# Fitting a helical minibinder to a bacterial lipocalin domain

Oily side chains favor burial, while charges and backbone groups need water or a polar partner. The site on this bacterial lipocalin domain protein mixed them all, with phenylalanines and lysines in its loops and exposed backbone along its strands. A 78-residue minibinder had to accommodate both kinds of chemistry.

Target sequence: MIELLDGINLEKYMGTWLEMARKPAFFQKTCKSAKAEYELEYEGSMPIIKVKNICTKENGEISQANGKARVKSPRALAVKFSIFMNIFNKPNYEIVYIDTNYQISIVGSPDKKYLWILSREILVKEQINSLLEIAKQRGFDTSDVIFDEY

Starting binder: SIASDLPESEKRAKLDQAARYARQGRFDEAVRLLREVFPGLSELEAAMAVQAAVDEFGVDKPDFSDKFVEHFLKIARQ

Computed backbone of the complex, before any changes:
Amino acid sequence: MIELLDGINLEKYMGTWLEMARKPAFFQKTCKSAKAEYELEYEGSMPIIKVKNICTKENGEISQANGKARVKSPRALAVKFSIFMNIFNKPNYEIVYIDTNYQISIVGSPDKKYLWILSREILVKEQINSLLEIAKQRGFDTSDVIFDEY
Amino acid sequence: SIASDLPESEKRAKLDQAARYARQGRFDEAVRLLREVFPGLSELEAAMAVQAAVDEFGVDKPDFSDKFVEHFLKIARQ
Repeated sequence: MIELLDGINLEKYMGTWLEMARKPAFFQKTCKSAKAEYELEYEGSMPIIKVKNICTKENGEISQANGKARVKSPRALAVKFSIFMNIFNKPNYEIVYIDTNYQISIVGSPDKKYLWILSREILVKEQINSLLEIAKQRGFDTSDVIFDEY
Repeated sequence: SIASDLPESEKRAKLDQAARYARQGRFDEAVRLLREVFPGLSELEAAMAVQAAVDEFGVDKPDFSDKFVEHFLKIARQ
């Protein structure tokens, strides 16, 4: 496992991330599974990340949120969904773990209230449990984790 | 504008009730009212907006309702 000391490669981080597990959040209360789609844009030399969060409900219905993220530190983004969140320009997305090949990411909020286990591919439960152990070692309470159903 | 055509007084009343629901932990009711003020929001977008306001303003703070209402009314006026 390689810890990122200086930050992430934004281009390699882009694309689709499937949620494997999460800590409970009321805005995902009805989500059977979720994914995020990230696309990199630039305003001059400043990177802007277009964010699409997608929730698939038990009945197959899809709900979607569109947002933008700005880099706040080497491992932290401030993600804002639509214009309704423009006032809250605080880091809310911290990359706690990223593997060398950018296939697995553990993301949390700075207060550790939120946690997402993200992967390019669907993982088996044993793999997800190993990633949750990493999150636990990084200070997250993993006792209430919800596993996405694919 | 992404806000509904409702009179501003009606938008304010709905947002005030949404803040009361959020303070009570009745987030699905708060989301429903927020979407009545902003019909262009998806369910997920409205839920994330309510959660962000709860996290930022704090349901236990005495000024929560005022900040919640002010925040969304400012957006509705754009």

All structures and binding effects here were model predictions, and experiments might disagree.

In the starting model, the binder's helix 3 ran from the target's strands past its loop residues F26 and F27, while helix 4 met another target loop at I83, F84 and I87. In each round, a script made swaps in the baseline, the best binder so far. Swaps always came in groups, so none could be judged alone.

## Round 1: A52→P, E56→V, H71→F

The trio A52→P, E56→V and H71→F scored below the baseline. In helix 3, V56 kept contact with the target's F88 but lost the salt bridge to K90, and proline at 52 probably strained the helix. In helix 4, F71 lay against the target's F84 and I87 but could not reproduce histidine's hydrogen bond to the F84 backbone.

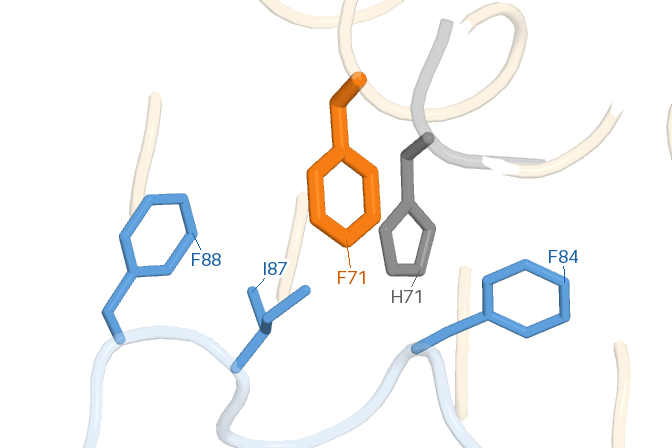
H71→F beside target F84, I87 and F88, with the old side chain gray, the new one orange and target residues blue. Each close-up shows one of several predicted models, with close polar atoms joined by dashes; some don't hold up in repeat predictions, and the text doesn't count them.

## Round 2: I2→T, S42→R, A52→I

Together, I2→T, S42→R and A52→I were expected to hurt. The binder's I2 had rested on the target's I83 and F84, whereas the smaller, polar threonine only grazed I83. R42, in the loop before helix 3, still touched target Q64 but lost serine's hydrogen bond to its backbone. I52 gave up alanine's contacts with target M85 and F88.

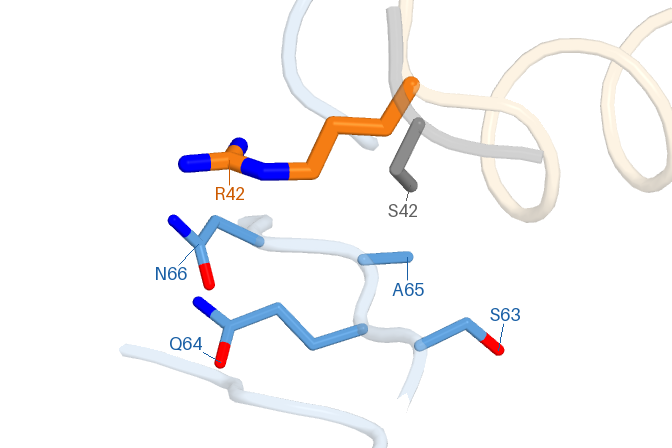
S42→R near target S63, Q64, A65 and N66.

## Round 3: V31→A, E43→K, Q51→R

With V31→A, E43→K and Q51→R, the design scored far below the baseline. It could not be placed reliably, leaving only the old contacts as clues. The binder's E43 had paired with target K57, so lysine there plausibly turned attraction into repulsion. Binder Q51 had hydrogen-bonded to target Y114, while V31 had merely brushed target F26.

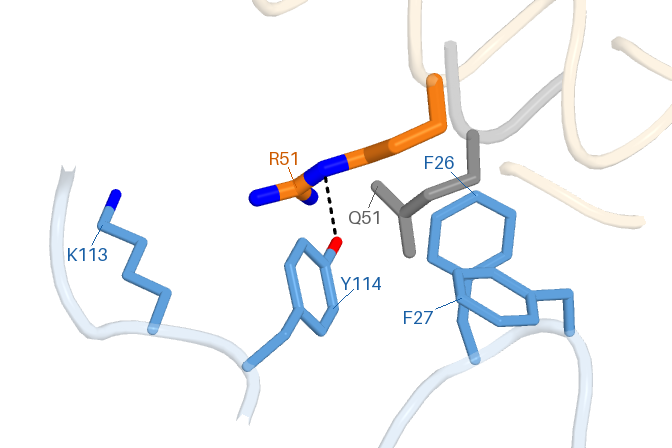
Q51→R near target F26, F27, K113 and Y114.

## Round 4: E45→Q, F57→Y

The conservative pair E45→Q and F57→Y scored below the baseline, and its position on the target was uncertain. The binder's E45 had touched target A65 and hydrogen-bonded to the N66 backbone, a bond that neutral glutamine might make more weakly. Binder F57, at the far end of helix 3, had no consistent target partner.

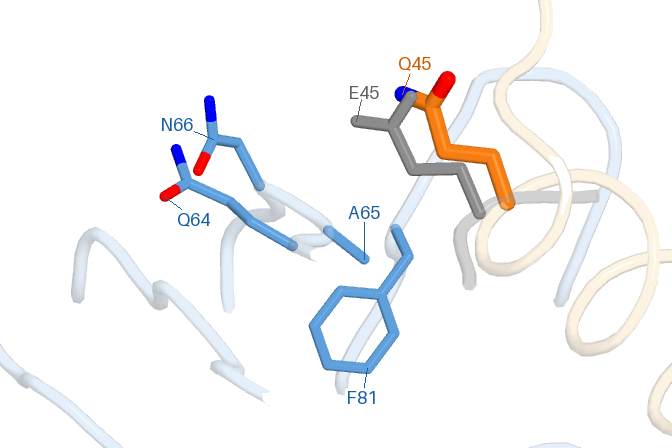
E45→Q near target Q64, A65, N66 and F81.

## Round 5: E43→Y, L44→P

Combining E43→Y with L44→P was expected to hurt badly, and no dependable binding geometry emerged. The binder's L44 had nestled among target F27, N53, S63, Q64 and A65, with a backbone hydrogen bond to S63. Proline lacks both leucine's reach and a backbone NH, and tyrosine could not replace the salt bridge to target K57.

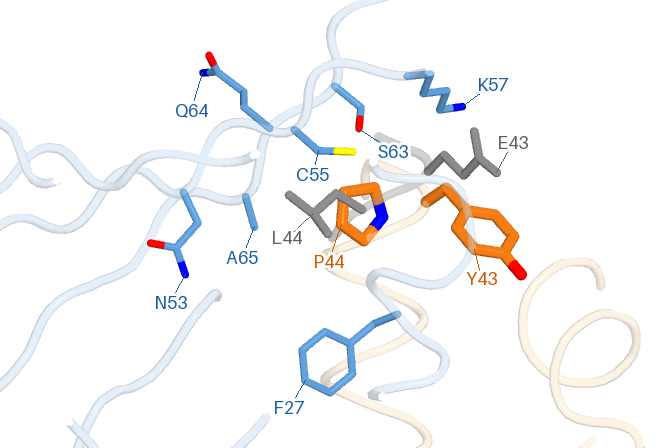
L44→P and E43→Y near target F27, K57 and S63 to A65.

## Round 6: D55→Q, H71→V

The swaps D55→Q and H71→V were expected to hurt. The binder's D55 had formed a salt bridge with target K113 and a hydrogen bond with Y114. Glutamine made neither, suggesting that the carboxylate mattered. V71 still touched target I87 but lost the bond to the F84 backbone. Binder A49 and F72 gained contact with F84, without rescuing the design.

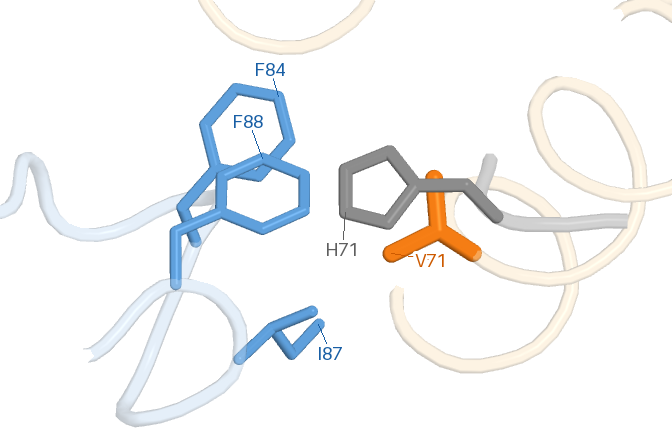
H71→V near target F84, I87 and F88.

## Round 7: E45→N, H71→Y

The variant carrying E45→N and H71→Y scored far below the baseline, with no trustworthy placement. Asparagine, shorter than glutamate and uncharged, may have failed to reach the target's N66 backbone. Tyrosine put a larger ring where histidine had met target F84 and I87.

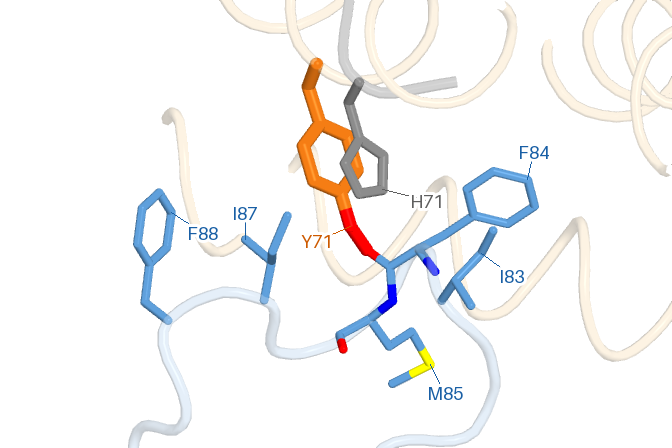
H71→Y near target I83, F84, M85, I87 and F88.

## Round 8: V50→K, A53→F

Introducing V50→K and A53→F into helix 3 was expected to hurt, and the modelled complex was unreliable. Lysine replaced a compact, oily partner for the target's F26. Alanine had only skimmed target F88, and a phenylalanine there may have needed more room than was available.

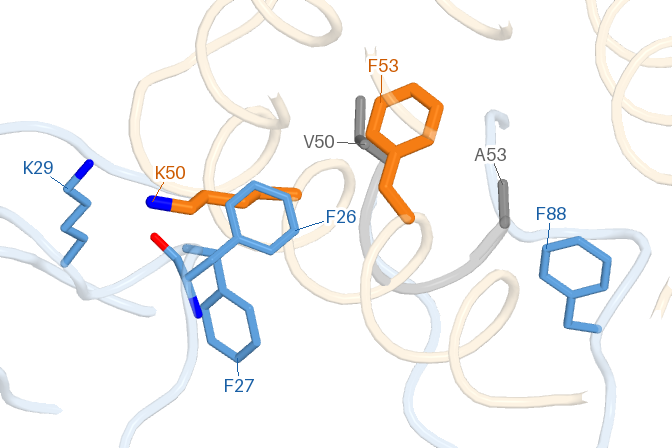
V50→K and A53→F near target F26, F27, K29 and F88, with the variant laid onto the earlier design's pose.

## Round 9: L44→F, Q51→D

L44→F with Q51→D scored far below the baseline and left the binder's position in doubt. A rigid ring may have fitted poorly into leucine's niche against the target strands. Aspartate brought a short, charged side chain to where glutamine had lain along target F26, F27 and Y114.

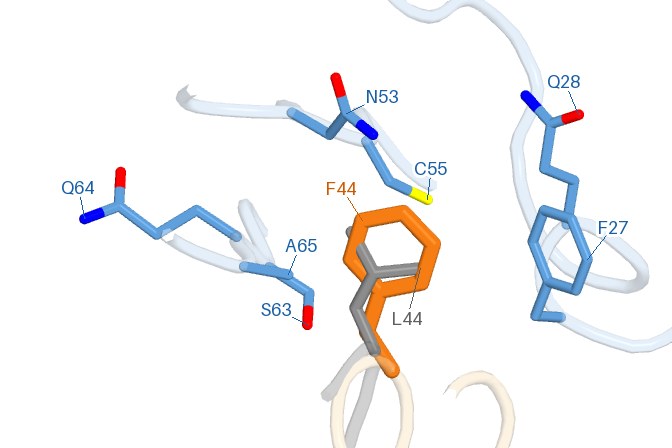
L44→F near target F27, N53, C55 and S63 to A65.

## Round 10: Q51→R, E56→D

Paired with E56→D, Q51→R scored below the baseline, again without a reliable arrangement. Aspartate kept the charge but may have been too short to retain the contacts with target F88 and K90. Arginine may have been poorly suited to the aromatic patch beside the target's positive K113.

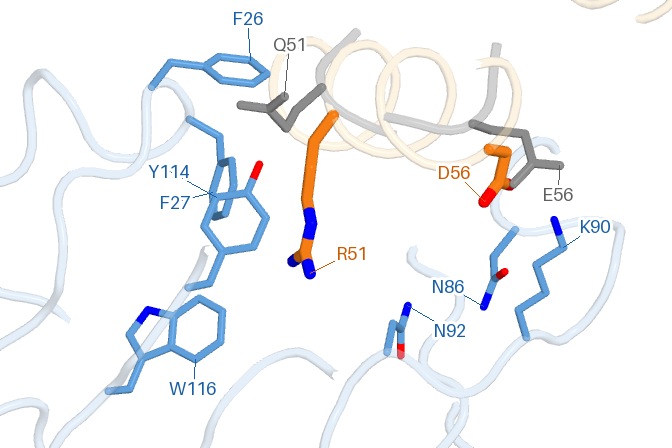
Q51→R and E56→D near target F26, F27, K90 and Y114.

## Round 11: I2→L, F38→L, I75→K

The set I2→L, F38→L and I75→K was expected to hurt. L2 lost its hold on the target's I83 and F84, while L38 still met F84. In helix 4, K75 kept isoleucine's contacts with I83 and F84 but placed a charge beside these oily groups. Binder E56 traded its K90 salt bridge for hydrogen bonds to the target's N86 and I87 backbone.

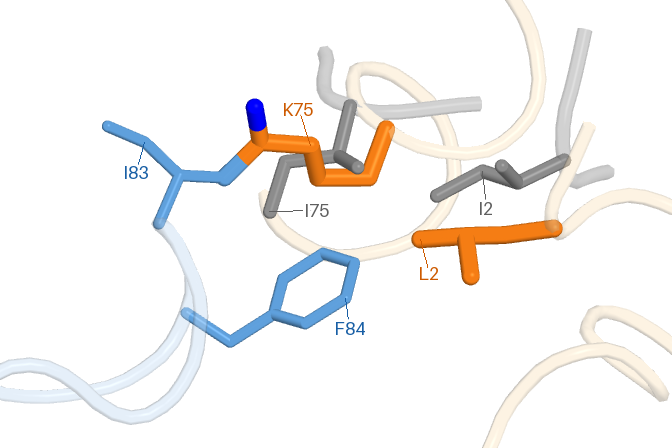
I75→K and I2→L near target I83 and F84.

## Round 12: A47→W, M48→V, D55→I

Changing helix 3 with A47→W, M48→V and D55→I was expected to hurt severely, and no convincing pose emerged. Tryptophan probably crowded the target's F26 and F27, where alanine had fitted. Valine lacked methionine's reach toward target F27 and F81, and isoleucine could not make aspartate's bonds to K113 and Y114.

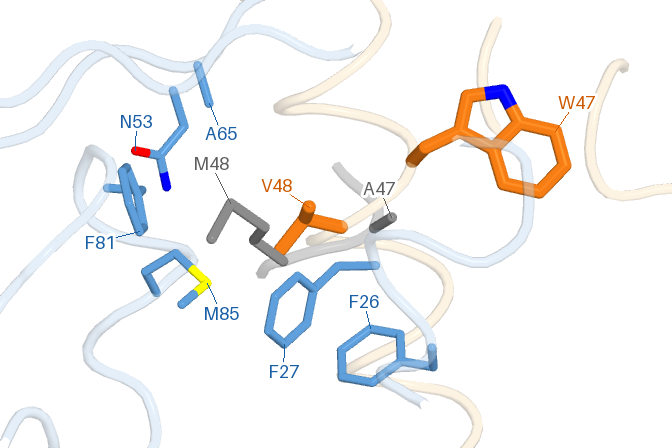
M48→V and A47→W near target F26, F27, F81 and M85.

## Round 13: F27→K, A47→G

The binder swaps F27→K and A47→G scored far above the baseline, and both were carried forward. In helix 2, K27 still lay against the target's F26, as a lysine's hydrocarbon stem can. G47 made only glancing contact with target F26 and F27, so removing a methyl group perhaps let the helix settle better.

Binder A49 and F72 gained contact with target F84, but that had also happened in rounds 1 and 6. The contacts did not fully explain the gain.

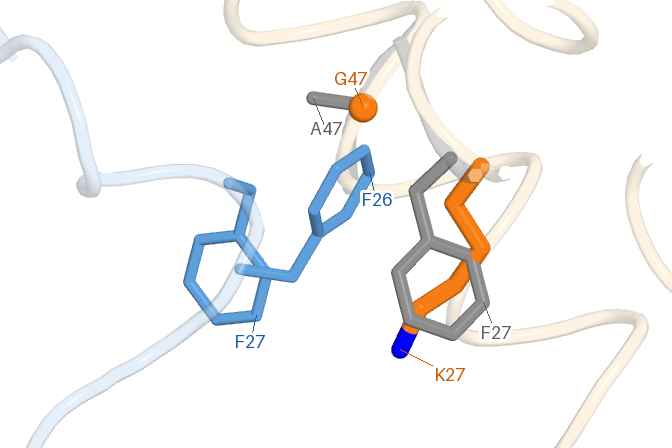
A47→G and F27→K on the binder near target F26 and F27.

## Round 14: L41→M, E45→H, Q51→W

Adding L41→M, E45→H and Q51→W gave a design that scored far below the new baseline. Glutamine at 51 had by then rested only on target F27, while tryptophan also reached F26 and hydrogen-bonded to Y114. H45 added target I83 to its contact with A65. However, M41 lost leucine's contact with target F84, and binder D55 lost its salt bridge to K113. Those losses may have outweighed the additions.

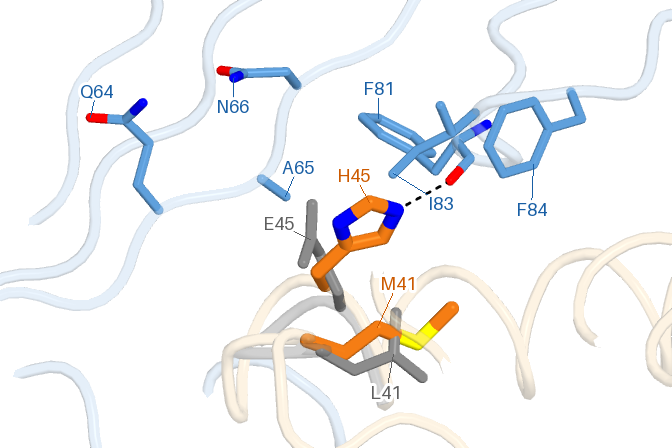
E45→H and L41→M near target A65, N66, I83 and F84.

## Round 15: Q51→M, F72→R

Q51→M and F72→R together were expected to hurt greatly. M51 added target F26 to its contact with F27. In helix 4, R72 gave up the ring contact with target F84 and scarcely reached I83. Binder I2 and L41 also left F84 as L34 and V69 met it, suggesting that the charged arginine had disturbed this oily cluster.

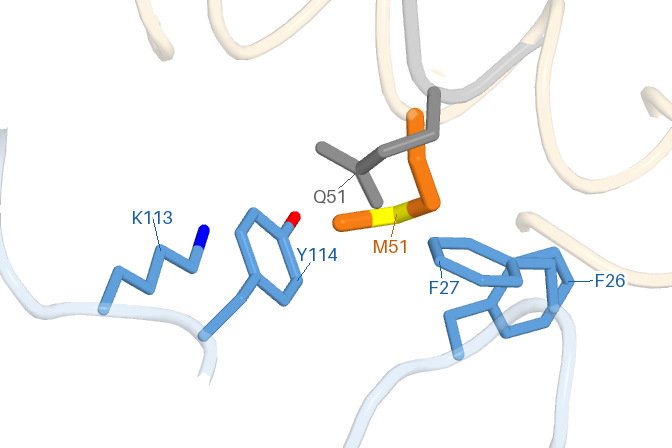
Q51→M near target F26, F27, K113 and Y114.

## Round 16: A52→L, H71→M, F72→Y

The combination A52→L, H71→M and F72→Y scored above the baseline and was kept. L52 lost alanine's contact with target M85, and both it and Y72 only brushed F84. M71 retained target I87 without histidine's hydrogen bond to F84, so that bond was dispensable here. Binder I2 and L41 gained target I83, and binder F57 moved from I87 to F88. This rearrangement may have helped, but the contacts offered no clear cause.

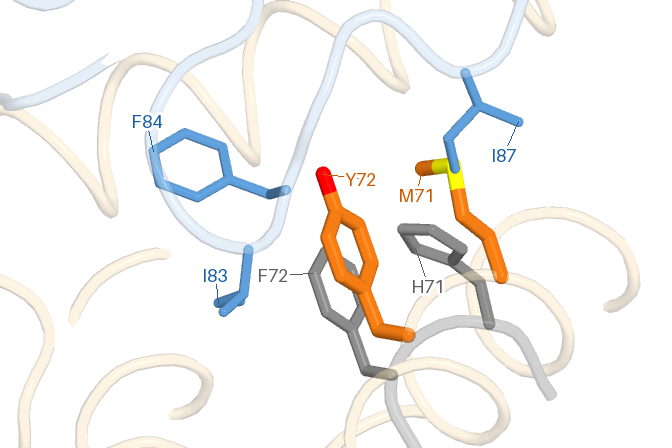
H71→M and F72→Y near target I83, F84 and I87.

## The resulting design

The best design carried F27→K, A47→G, A52→L, H71→M and F72→Y. It scored far above the start, with a confidently predicted interface.

Final binder: SIASDLPESEKRAKLDQAARYARQGRKDEAVRLLREVFPGLSELEAGMAVQLAVDEFGVDKPDFSDKFVEMYLKIARQ

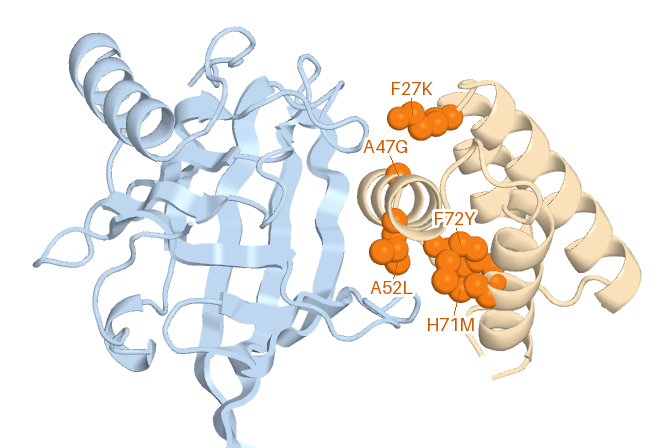
The final complex, with the target pale blue, the binder pale orange and side chains that differ from the start as orange spheres.

## What this target wanted from a binder

The predictions favored a hydrophobic center on helix 3, with binder L44 against the target strands and flexible M48 reaching target F27, A65, F81 and F84. Binder I2, L41, A49, F57, M71 and I75 supplied nonpolar cover for target I83, F84, I87 and F88. Near target F26 and F27, they favored glycine at binder position 47 together with lysine at 27, and glutamine at 51.

Around that center, the preferred design kept acids at binder positions 43, 55 and 56, facing target K57, K113 and K90. Binder S42 and E45 hydrogen-bonded to the target backbone at Q64 and N66.

With the caution that no swap was tested alone, the predictions argued against losing those acids, putting proline in helix 3, adding bulky rings at 44, 47 or 51, and placing positive charges at 72 or 75 beside the target's oily loop.